A binder for this site on bacterial acireductone dioxygenase had to solve a mixed chemical problem. Hydrophobic side chains lay among charged groups and loop backbone, and covering such a surface displaces water from polar atoms that then need new partners. All structures and binding outcomes here were computed, and none was measured.

Target sequence: MSRLSIHPEGNTNATSPAEPLLESDDPAVIKAELAKRGIEFQHWPAKVKLHQNSIESDILAAYAVEIARVQADGRYPTVDAIRITPDHPDREALRQKFLAEHTHAEDEVRFFVEGRGLFCLHIGAEVLQVLCEQNDCINVPAGTRHWFDMGSKPQFCAVRFFDNPEGWIASFTGDAIAERFAKLP

Starting minibinder, 70 residues: QSDEERLRRAQRVLKQQLIRLRFLKEYRAENPGSNTADSATAEIMIVEFKIRQFRARIRELKKKIRRERQ

Backbone model:
């Protein structure tokens, strides 16, 4: 079940997050609260169960209809898929890279087709922790400070849409804020 | 779709990923010590794993096609 918690950002000396201003697992509340802060969050059924041996081309073929729908307005010409399983050799190193707060110069849409991941969005003086699951589609606008936690035994797949045809590279903010917030187990 | 068509597609995707990998590595090398160079490492790791997956798929398809021709 998808979840949202909203926290004050806290101060740099804190060792734990401040008490949440809001917690919800109600889809309507999650969508509305994210929208108030400029974050589009949608529910799209991810009906195809991936095979253990599915690779990117299989995943993109399985979701071709959904991908065409997202790409129809021309905003997102580039699409890929990222799938991390518990036996992925780089899982811990990737987790540490994604846990560092960063921004992108481009909008990015992520459609979760398998498993879950914890999106943490640092907006104004708040941190929004969004547990995204299969069927969740989240748009992170350009310049949004955020990090992502796949957990210690990740099992997720996201189809990623980019508005940059040549490449996408994040910029780390250098802020250690993510260390002060709960990790996905 | 035939196994030959699957093989050609996988080979095309592998070539694209090799080009992207070269771009990412060159970008990182040209921007040492920058926050963007460090973040390129995560994308490099993702692309390198995809390359391994496509190479394995290509080997499987070549083996299957060879058996079918005997």
């Amino acid at each position: 079940m998808s979840r949202l918690s909203i926290h004050p950002e806290g101060n740099t000396n804190a060792t734990s997050p401040a008490e949440p201003l809001l917690e919800s697992d109600d889809p309507a509340v999650i969508k509305a609260e994210l929208a108030k802060r400029g974050i589009e969050f949608q529910h799209w059924p991810a009906k195809v169960k991936l095979h253990q041996n599915s690779i990117e081309s299989d995943i993109l073929a399985a979701y071709a209809v959904e991908i065409a729908r997202v790409q129809a307005d021309g905003r997102y010409p580039t699409v890929d898929a990222i799938r991390i399983t518990p036996d992925h050799p780089d899982r811990e190193a990737l987790r540490q890279k994604f846990l560092a707060e960063h921004t992108h110069a481009e909008d990015e849409v992520r459609f979760f087709v398998e498993g879950r991941g914890l999106f943490c969005l640092h907006i104004g003086a708040e941190v929004l922790q969004v547990l995204c699951e299969q069927n969740d589609c989240i748009n992170v606008p350009a310049g949004t400070r955020h990090w992502f936690d796949m957990g210690s035994k990740p099992q997720f797949c996201a189809v990623r849409f980019f508005d940059n045809p040549e490449g996408w590279i994040a910029s780390f903010t250098g802020d250690a804020i993510a260390e002060r917030f709960a990790k996905l187990p | 779709q035939s196994d030959e068509e699957r093989l050609r597609r996988a080979q095309r995707v592998l070539k694209q990923q090799l080009i992207r990998l070269r771009f990412l590595k060159e970008y990182r090398a040209e921007n040492p010590g920058s926050n963007t160079a460090d973040s390129a490492t995560a994308e490099i790791m993702i692309v390198e794993f995809k390359i391994r997956q496509f190479r394995a798929r290509i080997r499987e398809l070549k083996k299957k096609i060879r058996r079918e021709r005997q």

Each step mutated the best design so far, called the current lead.

Relative to the starting design, R to K at position 57, in the binder's second helix, made a poorer predicted binder. Both side chains rested against target I55, but lysine lacked arginine's salt bridge to target D58. Binder R52 also lost its bridge to target D90. The missing charge pairs may explain the decline, and arginine stayed.

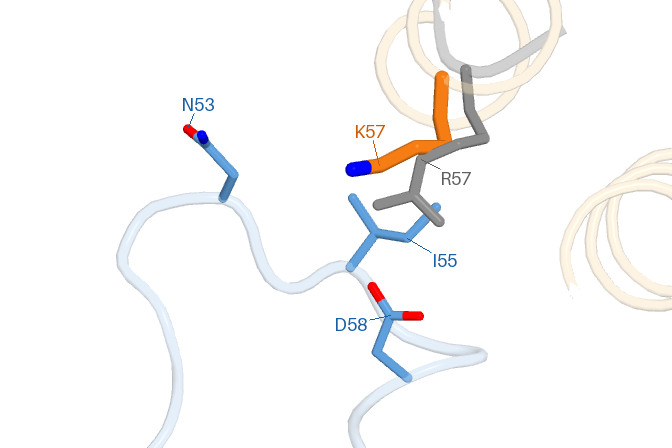
R to K at position 57 near target N53, I55 and D58, with the old side chain gray, the new orange and target residues blue. In every panel, a dashed line is a polar contact in that particular model; the text counts only contacts that most of the models share.

With D to G at position 38, in the second helix, the modelled interaction benefited. Aspartate had paired with target K97 and leaned on target F172, while glycine hardly reached either. However, binder N35 gained a backbone-to-backbone hydrogen bond with F172, and binder R20 met target W168. Removing the side chain perhaps let its neighbours settle better. This variant became the current lead.

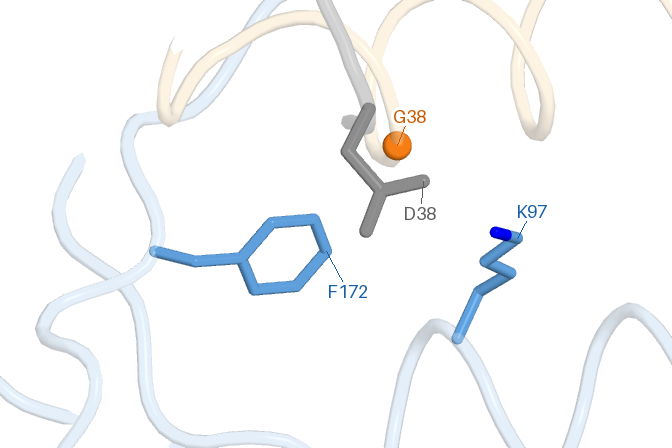
D to G at position 38, with target K97 and F172.

Following R to Y at position 57, predicted binding was essentially unaltered. Tyrosine still covered target I55, gave up a hydrogen bond to the target's N53 backbone, and replaced the salt bridge to D58 with a hydrogen bond. Binder R9 gained its own bridge to D58, possibly compensating. The mutation was not kept.

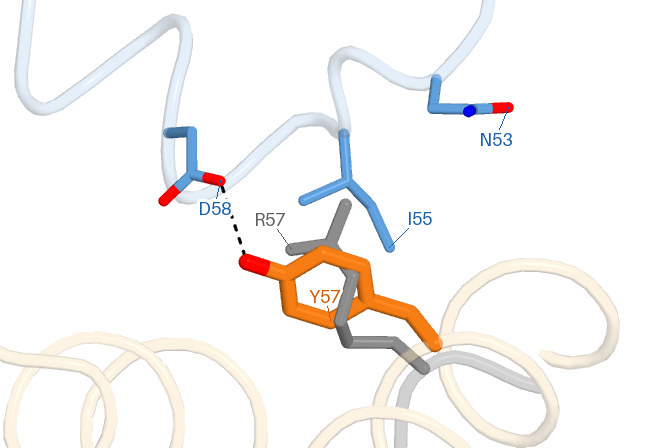
R to Y at position 57, with target N53, I55 and D58.

For predicted binding, R to F at position 20 together with N to T at position 35 was severely detrimental. R20, in the first helix, had lain against target W168, and N35, in the connecting loop, had hydrogen-bonded to the backbone of target F172. The variant could not be placed reliably on the target, so no new contacts explained the loss and neither mutation could be singled out. Both were discarded.

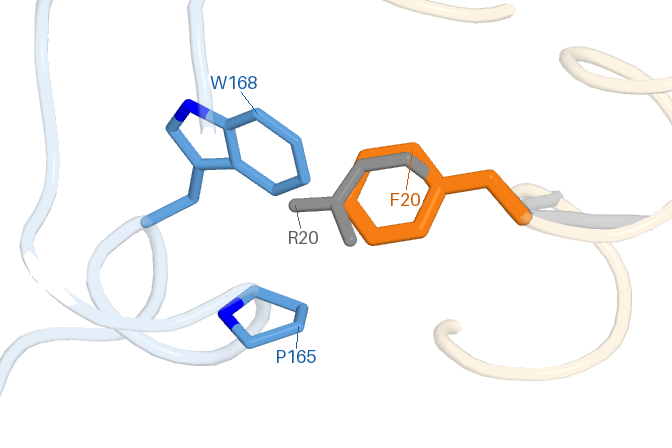
R to F at position 20, overlaid on the earlier design's pose, with target P165 and W168.

S to N at position 39 with E to D at position 43, both in the second helix, appeared strongly detrimental to modelled binding. Asparagine preserved serine's hydrogen bond to the backbone of target A170. Aspartate, one methylene shorter than glutamate, lost the salt bridge to target R160 and only grazed target W168. Insufficient reach was a plausible cause, although the mutations were not tested separately. The pair was dropped.

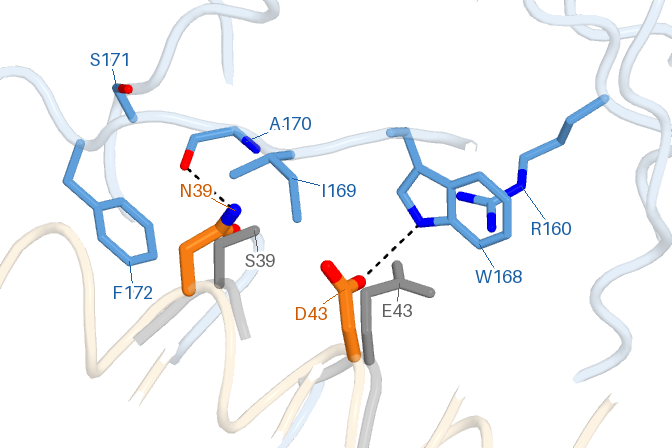
S to N at position 39 and E to D at position 43, with target R160 and W168 through F172.

The next step combined R to M at position 20 with F to W at position 23, and the predicted hold was looser. Methionine maintained contact with target W168, while tryptophan, also in the first helix, pressed against target E166 and I169, which phenylalanine had scarcely reached. These contacts did not explain the decline, and the current lead stood.

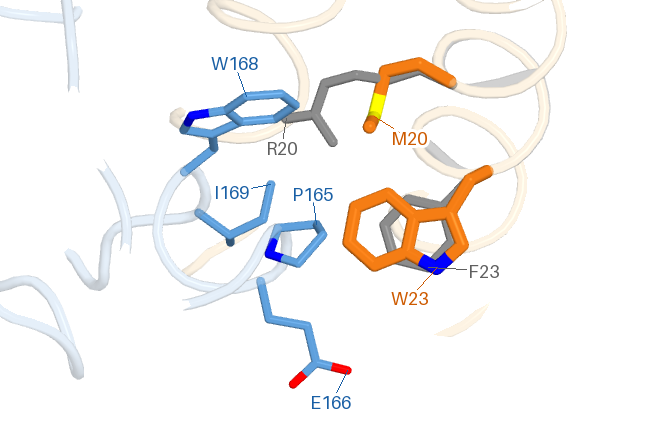
R to M at position 20 and F to W at position 23, with target P165, E166, W168 and I169.

Compared with the current lead, R to F at position 9 made an equivalent predicted binder. This first-helix arginine had only brushed target S57, D58 and A61. Phenylalanine settled against S57, but a small polar residue probably offered the ring little hydrophobic surface to bury. Arginine was retained.

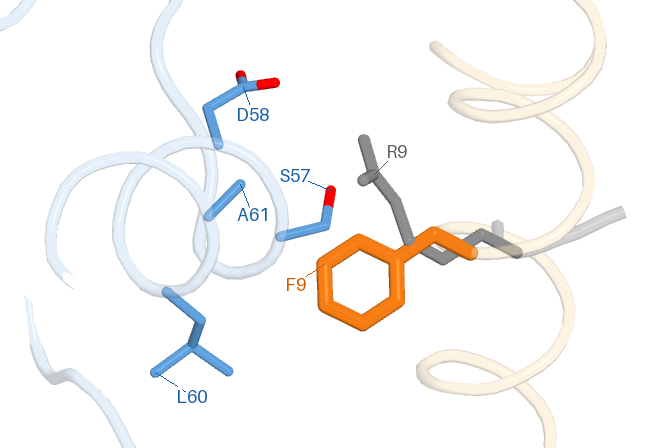
R to F at position 9, with target S57, D58, L60 and A61.

With Q to R at position 17 and F to Y at position 54, the computed interaction benefited. Glutamine had hardly reached target E56 from the first helix, whereas arginine formed a salt bridge with it. On the second helix, tyrosine preserved phenylalanine's contacts with target I55, E56 and S57 and added hydrogen bonds to E56 and the S57 backbone. Supplying polar partners for this acidic patch probably helped, though neither mutation could be credited alone. Both entered the current lead, joining G38.

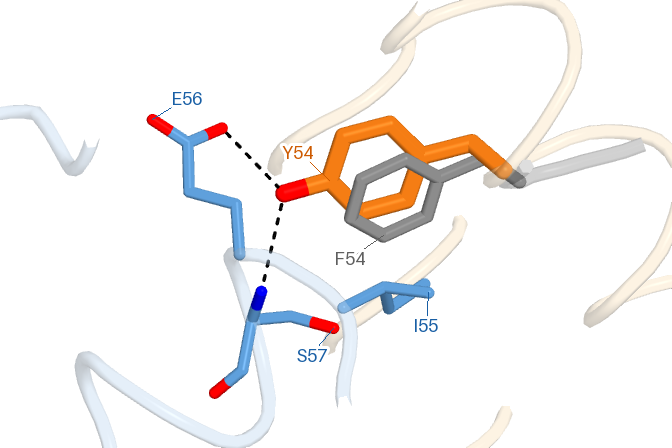
F to Y at position 54, with target I55, E56 and S57.

Following N to K at position 35, predicted binding was about the same. Both loop residues made a backbone-to-backbone hydrogen bond with target F172. Such a bond uses no side-chain atoms, which may explain the tolerance. Asparagine remained.

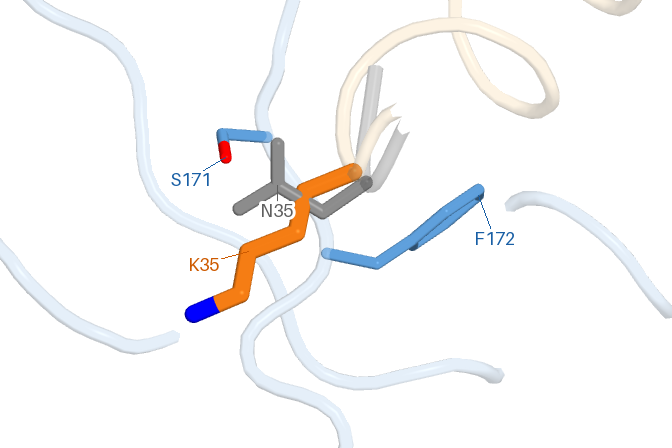
N to K at position 35, with target S171 and F172.

For predicted binding, R to K at position 57, now tried on the current lead, was neutral. Lysine kept the contacts with target I55 and the N53 backbone but again lost the bridge to D58. This time binder R6 paired with D58, suggesting that the cost of a lost charge pair depended on whether another residue took over. The mutation was not adopted.

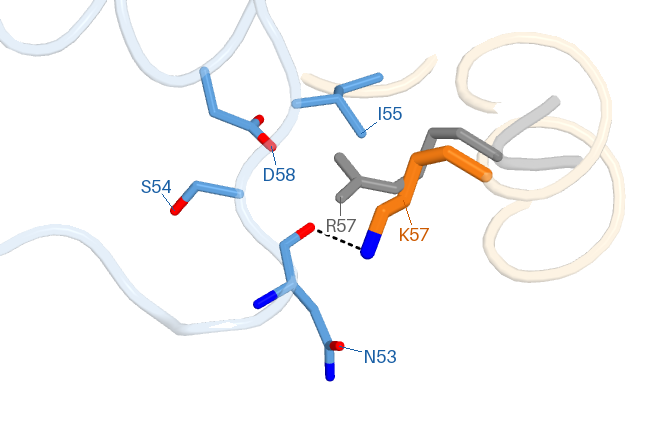
R to K at position 57, with target N53, S54, I55 and D58.

M to I at position 45, in the second helix, appeared inconsequential for modelled binding. The shorter, branched isoleucine still met target D90 and L94 but no longer reached A93. Binder R52 gained a salt bridge to D90, perhaps offsetting the lost packing. Methionine stayed.

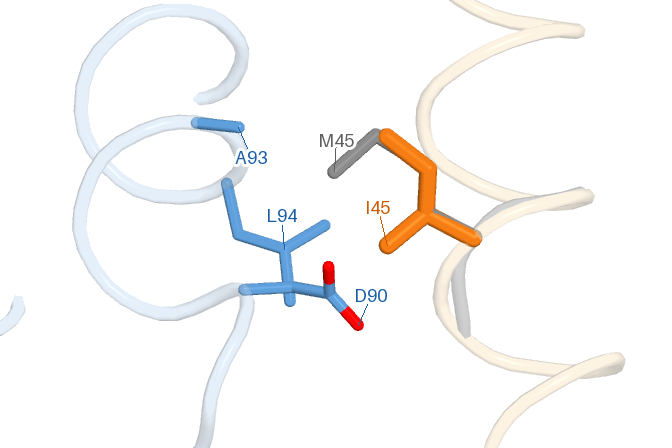
M to I at position 45, with target D90, A93 and L94.

Next came A to I at position 40 and F to P at position 49, and the predicted hold was neither tighter nor looser. Isoleucine touched target I169 as alanine had, while proline gave up phenylalanine's contacts with target H88 and P89. Both positions lay in the second helix, and proline usually disrupts helices, so the tolerance was unexpected and unexplained by the contacts. Neither mutation was carried forward.

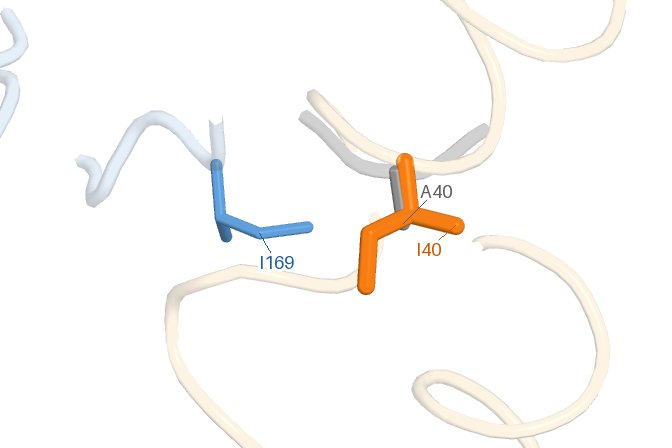
A to I at position 40, with target I169.

Relative to the current lead, N to R at position 35 gave a comparable predicted binder. Arginine preserved the backbone bond to target F172, lay against that residue, and added hydrogen bonds to the target backbone at F172 and T173. The cost of ordering a long, flexible side chain may have cancelled the gain. The current lead was unchanged.

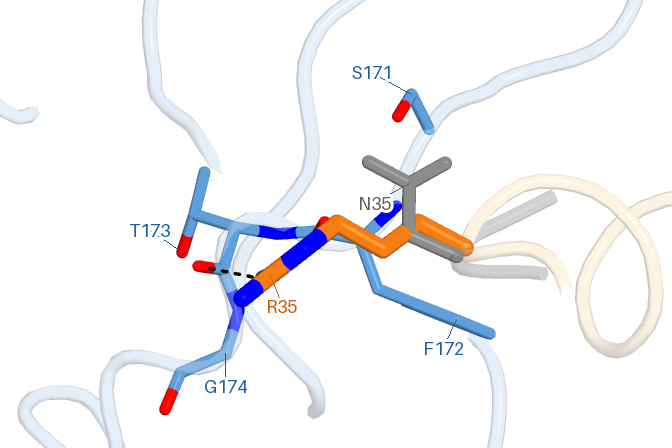
N to R at position 35, with target S171, F172, T173 and G174.

With Y to V at position 27, in the first helix, the modelled interaction was effectively unaffected. Valine still contacted target I169, although binder L24 no longer did and binder N35 traded its backbone bond with target F172 for packing. A smaller hydrophobic group apparently sufficed here, but tyrosine was kept.

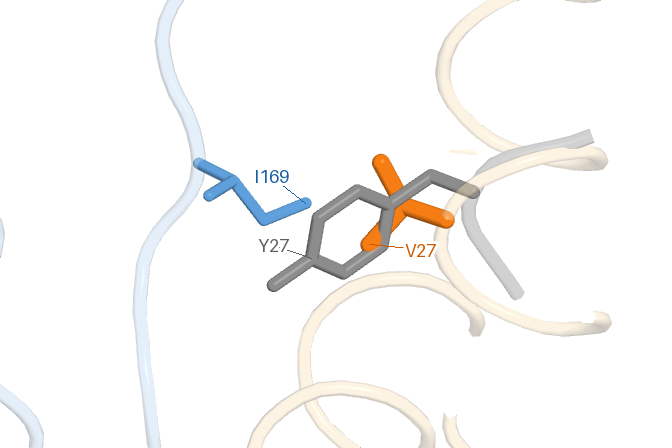
Y to V at position 27, with target I169.

Following N to F at position 35 and S to W at position 39, predicted binding was broadly unaltered. Phenylalanine lay along target F172, T173 and G174, and tryptophan spread across target F98, H102, W168, I169, A170 and F172. The hydrogen bonds from both positions to the target backbone disappeared, so added burial may merely have replaced them. The pair was set aside.

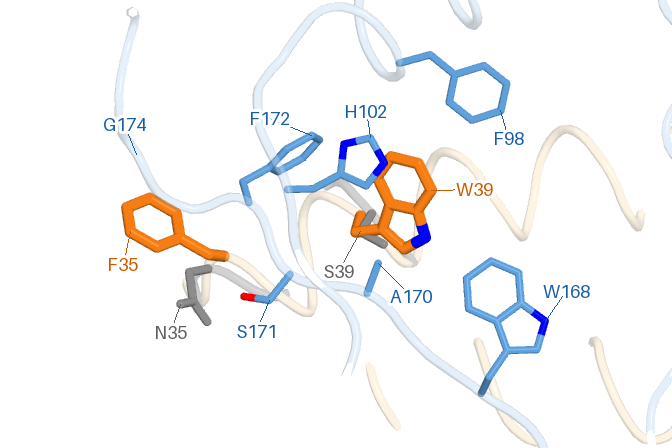
S to W at position 39 and N to F at position 35, with target residues including F98, H102, W168 and F172.

The best design overall carried Q to R at position 17, D to G at position 38 and F to Y at position 54. It was predicted to bind far better than the start, with a confidently modelled interface.

Final sequence: QSDEERLRRAQRVLKQRLIRLRFLKEYRAENPGSNTAGSATAEIMIVEFKIRQYRARIRELKKKIRRERQ

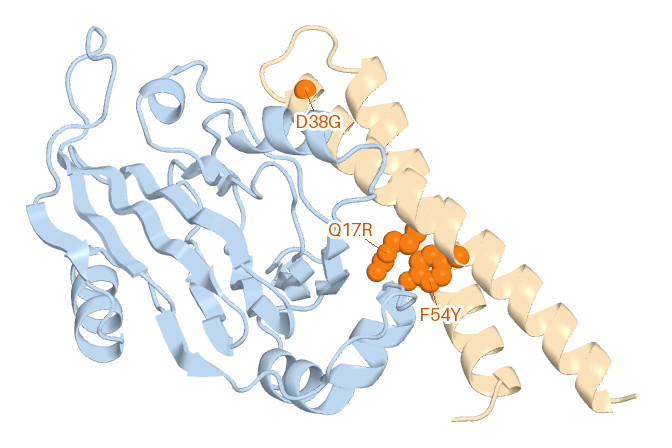
The final complex, with the target pale blue, the binder pale orange and side chains that differ from the start as orange spheres.

The predictions favored an interface carried mainly by the second helix, with polar partners for the target's charges. Binder R17, K50 and Y54 converged on target E56, binder R57 paired with target D58, and the long acidic side chain of binder E43 reached target R160. Hydrophobic groups at binder positions 45 and 46 covered target L94, while those at 23, 24 and 27 gathered around target I169. Binder N35 and S39 hydrogen-bonded to the target's loop backbone, and glycine was preferred over aspartate at nearby position 38.

The predictions argued against leaving target D58 without a partner. They also disfavored the variants that shortened binder E43 or made binder R20 hydrophobic, though each included a second mutation. Extra bulk at binder positions 35 and 39 brought more contact but no better predicted binding.